# Mutational analysis of a nanobody against an ArsR/SmtB family transcription factor

The target is an ArsR/SmtB family transcription factor from *Geminicoccus*.

Target sequence: MQTVLVAERAERATRLLRVMANEHRLAILCRIAGAEQSVGELARQTGLSQSAISQHLARLRREDLVRTRRDAQTVWYSLASGEAREMIATLDRLFGGRPQAAAHLAGEDGVVT

Starting nanobody, numbered sequentially along the chain: EVQLVESGGGLVQPGGSLRLSCAASGFDFEYFSMYWVRQAPGKGLEWVATISSDGGDKYYVDSVKGRFTISRDNAKKSLYLQMNSLRAEDTAVYYCARPKAMLGFNYDFSDENYYRGQGTLVTVSS

All structures and binding outcomes described here are computed predictions rather than measurements.

## A101N

The starting design serves as the first reference. In its CDR3, Ala101 rests against target Arg31, and this mutant replaces it with asparagine. The mutation is predicted to weaken binding. No reliable pose emerges, so the cause is uncertain, but a larger, polar side chain may fit poorly where a methyl group meets the target helix.

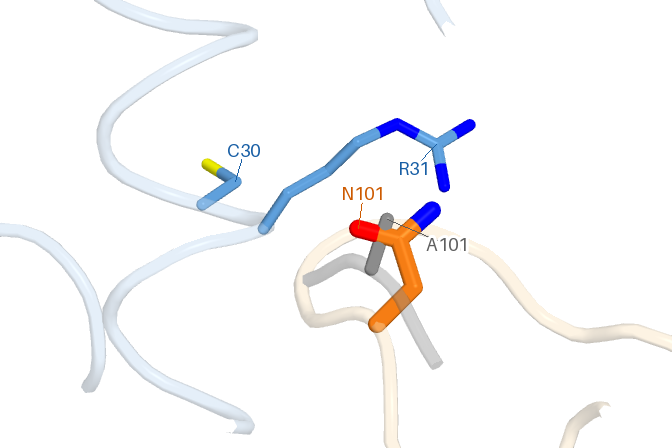
A101N, with the old side chain in gray, the new one in orange, and target Cys30 and Arg31 in blue. Each close-up shows one of several predicted models, with close polar atoms joined by dashes; the text follows the consensus of the predictions, so the two can differ.

## Y31H

Histidine replaces Tyr31 of CDR1, which lies against target Arg85, Glu86 and Ala89 and hydrogen-bonds to Glu86. Weaker binding is predicted, and the mutant cannot be placed on the target with confidence. The smaller ring plausibly covers less of this helix and may not reach the glutamate.

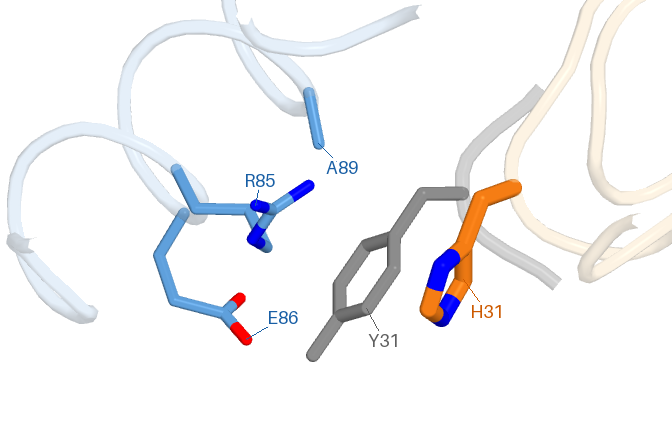
Y31H beside target Arg85, Glu86 and Ala89.

## M102L

Met102 of CDR3, here changed to leucine, touches target Cys30, Ala33, Ile88, Ala89 and Asp92, and its backbone hydrogen-bonds to that of Cys30. The exchange is predicted to weaken binding. There is no dependable pose to interpret, but because both residues are hydrophobic, shape is a likely cause: flexible methionine may fit between the helices where branched leucine cannot.

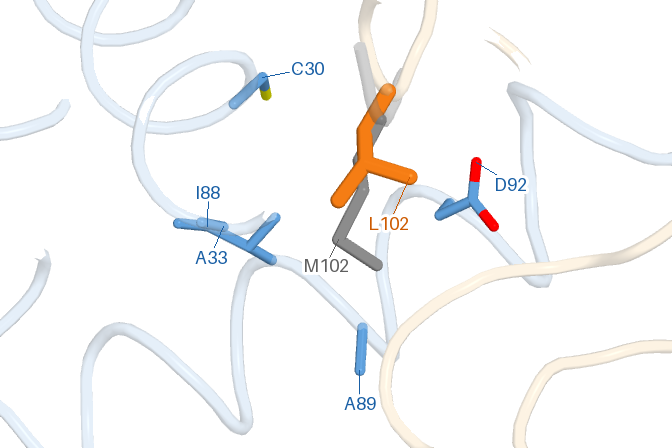
M102L among target Cys30, Ala33, Ile88, Ala89 and Asp92.

## S33R and Y59Q

This mutant changes Ser33 of CDR1 to arginine and Tyr59 of CDR2 to glutamine. The serine hydrogen-bonds to target Asp92, while the tyrosine contacts target Gly97 and Arg98 and hydrogen-bonds to the latter. Together the mutations are predicted to strengthen binding, and the mutant becomes the reference.

Binder Arg33 forms a salt bridge with target Asp92, hydrogen-bonds to its backbone and lies along Gly96 and Gly97. Binder Gln59 hydrogen-bonds to the backbone of target Arg98. The nanobody shifts, bringing its Trp47 against target Arg98 but losing, among other contacts, the salt bridge from its Asp28 to target Arg85. Charge pairing with the target aspartate is an attractive explanation, although neither mutation is tested alone.

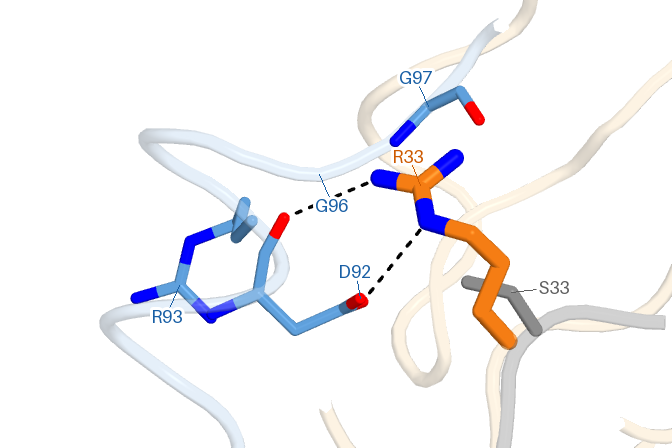
S33R with target Asp92, Arg93, Gly96 and Gly97.

## K100R

Lys100 of CDR3, which only grazes target Arg31, Gly34 and Ala35, becomes arginine. Predicted binding is essentially unchanged, so the reference keeps lysine. The arginine makes the same marginal contacts, as might be expected when charge is conserved at the edge of an interface.

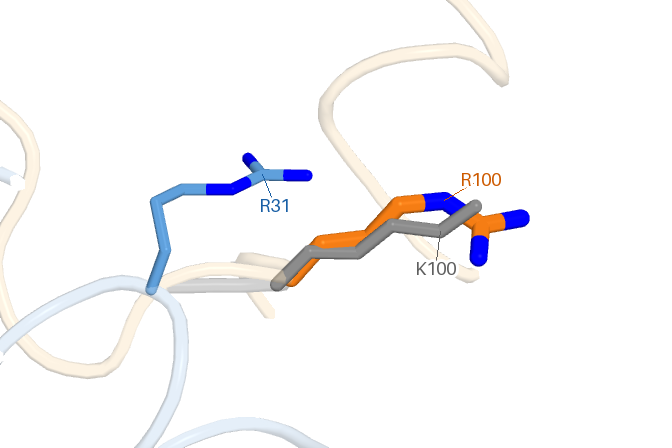
K100R near target Arg31.

## S53F

In CDR2, Ser53 scarcely reaches target Ala89. Replacing it with phenylalanine is predicted to strengthen binding, and the mutation is carried forward. The ring rests on target Ala89 and Arg93, and neighbouring binder Ser52 also gains contact with Arg93. The benefit probably comes from covering the alanine methyl group and the nonpolar stem of the arginine, a surface that serine is too short to bury.

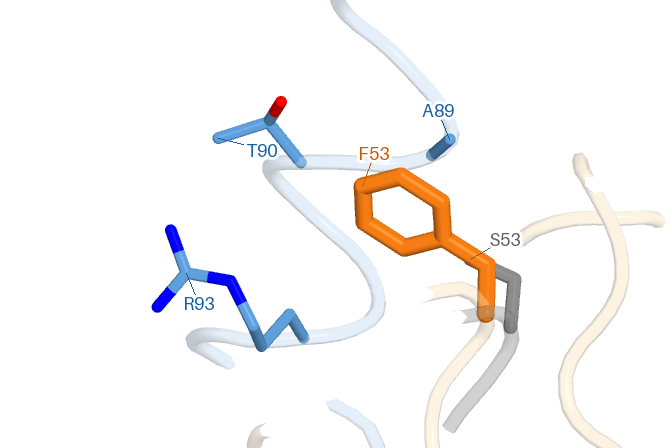
S53F with target Ala89, Thr90 and Arg93.

## Y107V

Valine replaces Tyr107 of CDR3, which in the current reference touches target Gln100 and Ala101. The mutation is predicted to leave binding about the same and is not kept. Valine contacts both residues as well as target Pro99, suggesting that this stretch of the target has no particular need for an aromatic partner here.

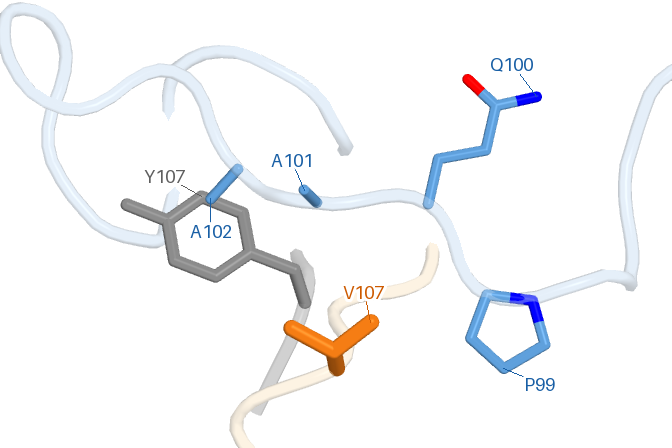
Y107V with target Pro99, Gln100, Ala101 and Ala102.

## L103H and Y115D

Two CDR3 residues change together. Leu103, which sits against target Cys30, Leu91 and Asp92, becomes histidine, and Tyr115, which just brushes target Ala35, becomes aspartate. The pair is predicted to weaken binding, and the reference stands.

In a shifted pose, binder His103 retains only target Cys30, and binder Asp115 has no stable contact. Binder Phe105 gains target Phe95, while binder Arg33 loses target Gly96. Poorer hydrophobic packing may be responsible, but this mutant alone cannot separate the two mutations.

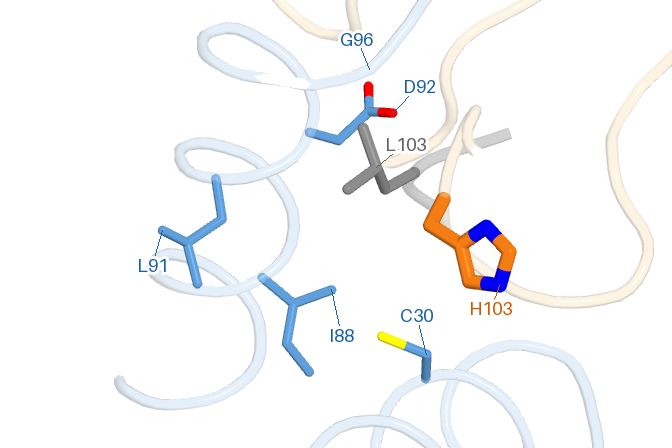
L103H, from the double mutant, with target Cys30, Ile88, Leu91, Asp92 and Gly96.

## L103H

Binder Leu103, the partner of target Cys30, Leu91 and Asp92, now becomes histidine with Tyr115 left intact. This single mutation is also predicted to weaken binding. Again the pose moves, the histidine keeps only target Cys30, and binder Arg33 parts from target Gly96. L103H is thus sufficient for a loss, probably because a flat, polar ring suits the site beside target Leu91 less well than an aliphatic chain.

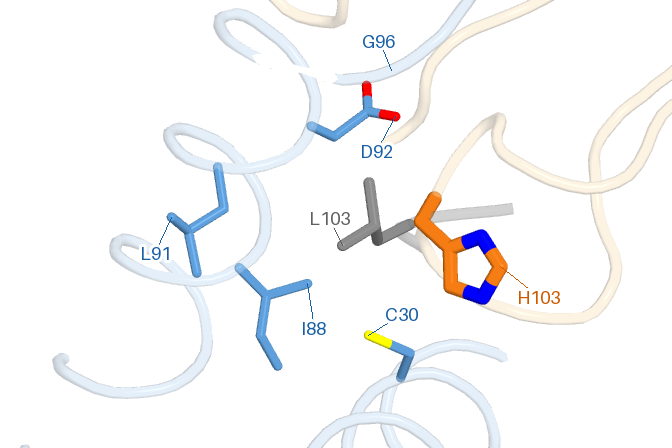
L103H alone, with target Cys30, Ile88, Leu91, Asp92 and Gly96.

## P99A and K100R

Binder Pro99, which has no persistent target contact, becomes alanine, while binder Lys100, at the fringe of target Arg31, Gly34 and Ala35, becomes arginine. The prediction is for stronger binding, and both mutations enter the reference.

The contacts do not explain this result: the alanine makes no steady contact, and the arginine only skims target Arg31 and Gly34. Since K100R alone is neutral in an earlier reference, P99A or the combination is the likelier source. Removing the proline may let CDR3 settle more favorably.

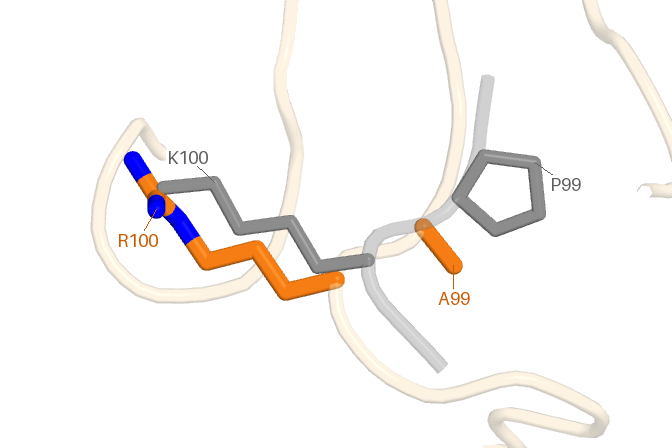
P99A and K100R, with no target residue near enough to be drawn.

## D57N

Asp57 of CDR2 lies at the limit of contact with target Arg93 and Gly96. Its conversion to asparagine has no appreciable effect on predicted binding, and aspartate stays. The asparagine is equally peripheral, which suggests that the negative charge contributes little here despite the nearby arginine.

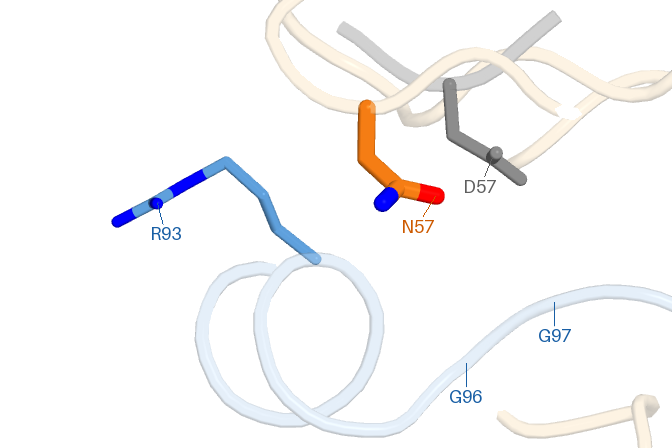
D57N near target Arg93, Gly96 and Gly97.

## S52D and L103V

Aspartate replaces binder Ser52, which touches target Arg93, and valine replaces binder Leu103, which touches target Cys30, Leu91 and Asp92. The combination is predicted to weaken binding greatly, and it yields no trustworthy pose. Valine may be too short to fill the leucine site, or the aspartate may be costly to bury even beside an arginine. Their contributions cannot be told apart.

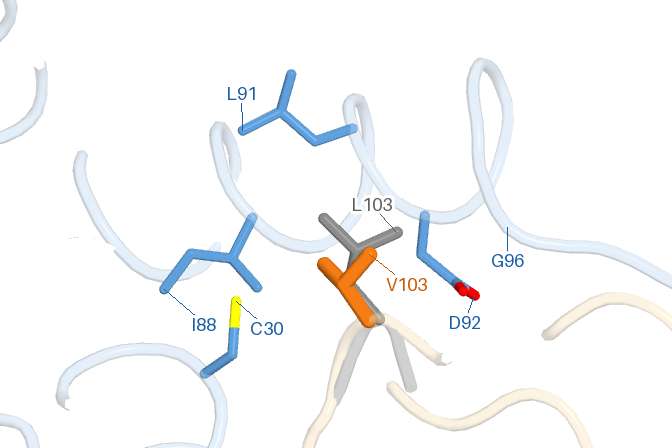
L103V with target Cys30, Ile88, Leu91, Asp92 and Gly96.

## D57Y

Binder Asp57, in faint contact with target Arg93 and Gly96, is this time changed to tyrosine. Much weaker binding is predicted.

The tyrosine hydrogen-bonds to target Arg98, but the nanobody moves. Although its Tyr31 and Leu103 gain interactions, its Arg33, Trp47 and Thr50 lose their packing against target Asp92, Arg98 and Gly97, respectively. Because asparagine removes the same charge harmlessly, bulk is the more probable cause, with the large ring disturbing the fit along the target loop.

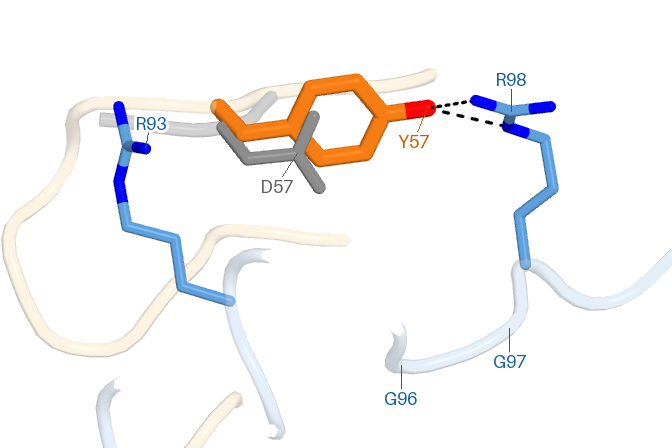
D57Y with target Arg93, Gly96, Gly97 and Arg98.

## R33G and R100K

Binder Arg33, which pairs with target Asp92 and lies along Gly96 and Gly97, becomes glycine. Binder Arg100, hardly in contact with target Arg31 and Gly34, returns to lysine. These mutations are predicted to weaken binding sharply, and neither is kept.

The glycine only just meets target Asp92, the pose changes, and binder Trp47 loses target Arg98. The lysine remains marginal. Loss of the salt bridge and its surrounding packing is the likeliest reason, since lysine and arginine at binder position 100 perform alike in an earlier reference, but R33G is not tested alone.

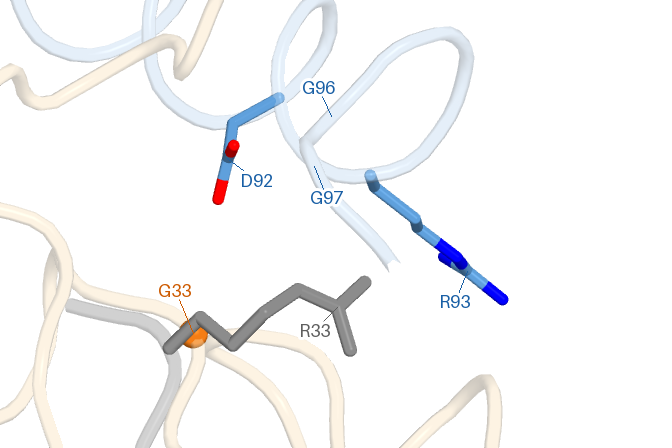
R33G with target Asp92, Arg93, Gly96 and Gly97.

## T50Y

Thr50 of CDR2 rests on target Gly97. A tyrosine in its place is predicted to strengthen binding, making this mutant the reference.

The tyrosine spans target Gly97 and Arg98 and hydrogen-bonds to the backbone of the latter. As the pose adjusts, new hydrogen bonds join binder Arg33 to the backbone of target Gly96, and the backbone of binder Gly56 to target Arg93. Binder Tyr35 and Trp47 lose target Pro99, and binder Arg33 packs less closely on target Asp92 while keeping the salt bridge. A glycine-rich loop leaves its backbone accessible, which probably suits a flat ring bearing a hydroxyl group.

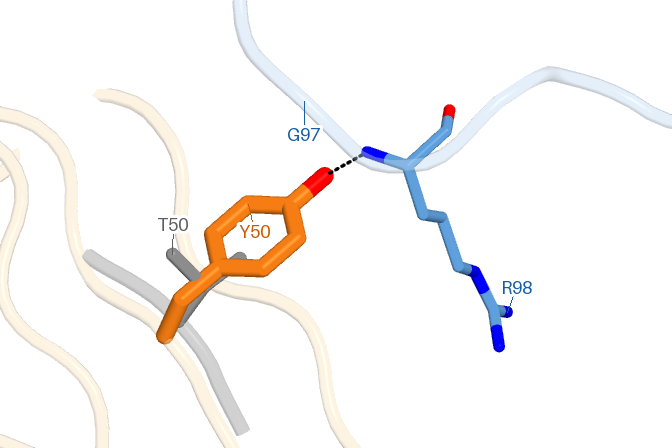
T50Y with target Gly97 and Arg98.

## F32V and F105T

Phe32 of CDR1, which covers target Gly34, becomes valine, and Phe105 of CDR3, which lies along target Gly97, Arg98 and Pro99, becomes threonine. Predicted binding weakens substantially. Neither smaller residue holds a steady contact, and added packing by binder Arg33, Leu103 and Tyr107 evidently does not compensate. Lost aromatic surface is the probable cause, though either ring or both could matter.

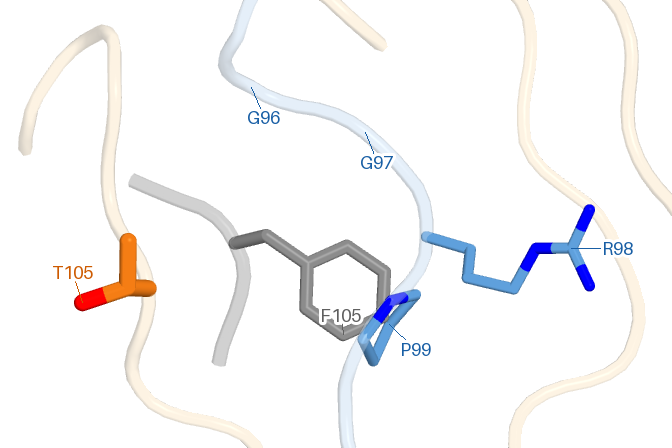
F105T with target Gly96, Gly97, Arg98 and Pro99.

## S33R, T50Y, S53F, Y59Q, P99A and K100R combined

The best design overall is the reference established by T50Y, which carries these six mutations. It is predicted to bind far more strongly than the starting nanobody, and its interface is modelled with confidence.

Final sequence: EVQLVESGGGLVQPGGSLRLSCAASGFDFEYFRMYWVRQAPGKGLEWVAYISFDGGDKQYVDSVKGRFTISRDNAKKSLYLQMNSLRAEDTAVYYCARARAMLGFNYDFSDENYYRGQGTLVTVSS

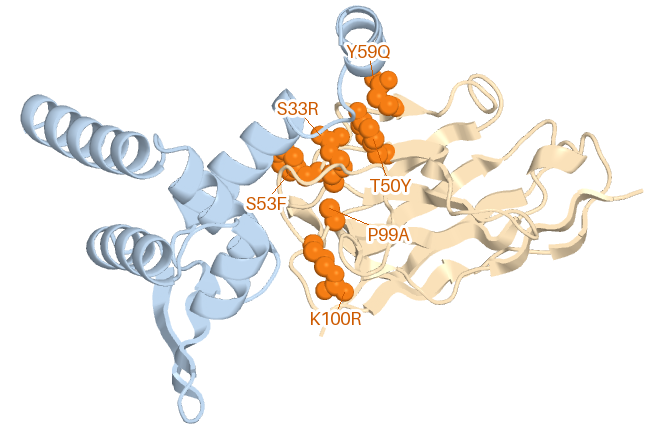
The final complex, with the target in pale blue, the binder in pale orange and side chains that differ from the start as orange spheres.

## What the target wants from a binder

On the target helices, the predictions favor nonpolar side chains of the appropriate shape. Binder Met102 and Leu103 bridge target Cys30 and the helix bearing Ile88 and Asp92, with the small binder Ala101 against target Arg31. Aromatic rings at binder positions 31 and 53 cover the target surface from Arg85 to Arg93.

Where that helix gives way to a loop, the favored designs place binder Arg33 against target Asp92 and binder Tyr50 along target Gly97 and Arg98. They also retain binder Phe105 on this loop and binder Phe32 on target Gly34. Support for binder Arg33 and these two phenylalanines comes only from paired mutations, as does that for binder Gln59 and for Ala99 with Arg100.

The predictions disfavor asparagine at binder position 101, leucine at 102, histidine at 31 or 103, tyrosine at 57, and S52D combined with L103V. They tolerate K100R, D57N and Y107V individually, without benefit. Added bulk appears useful where it covers target surface, as at binder positions 50 and 53, but a new hydrogen bond alone, as with D57Y, does not ensure stronger predicted binding.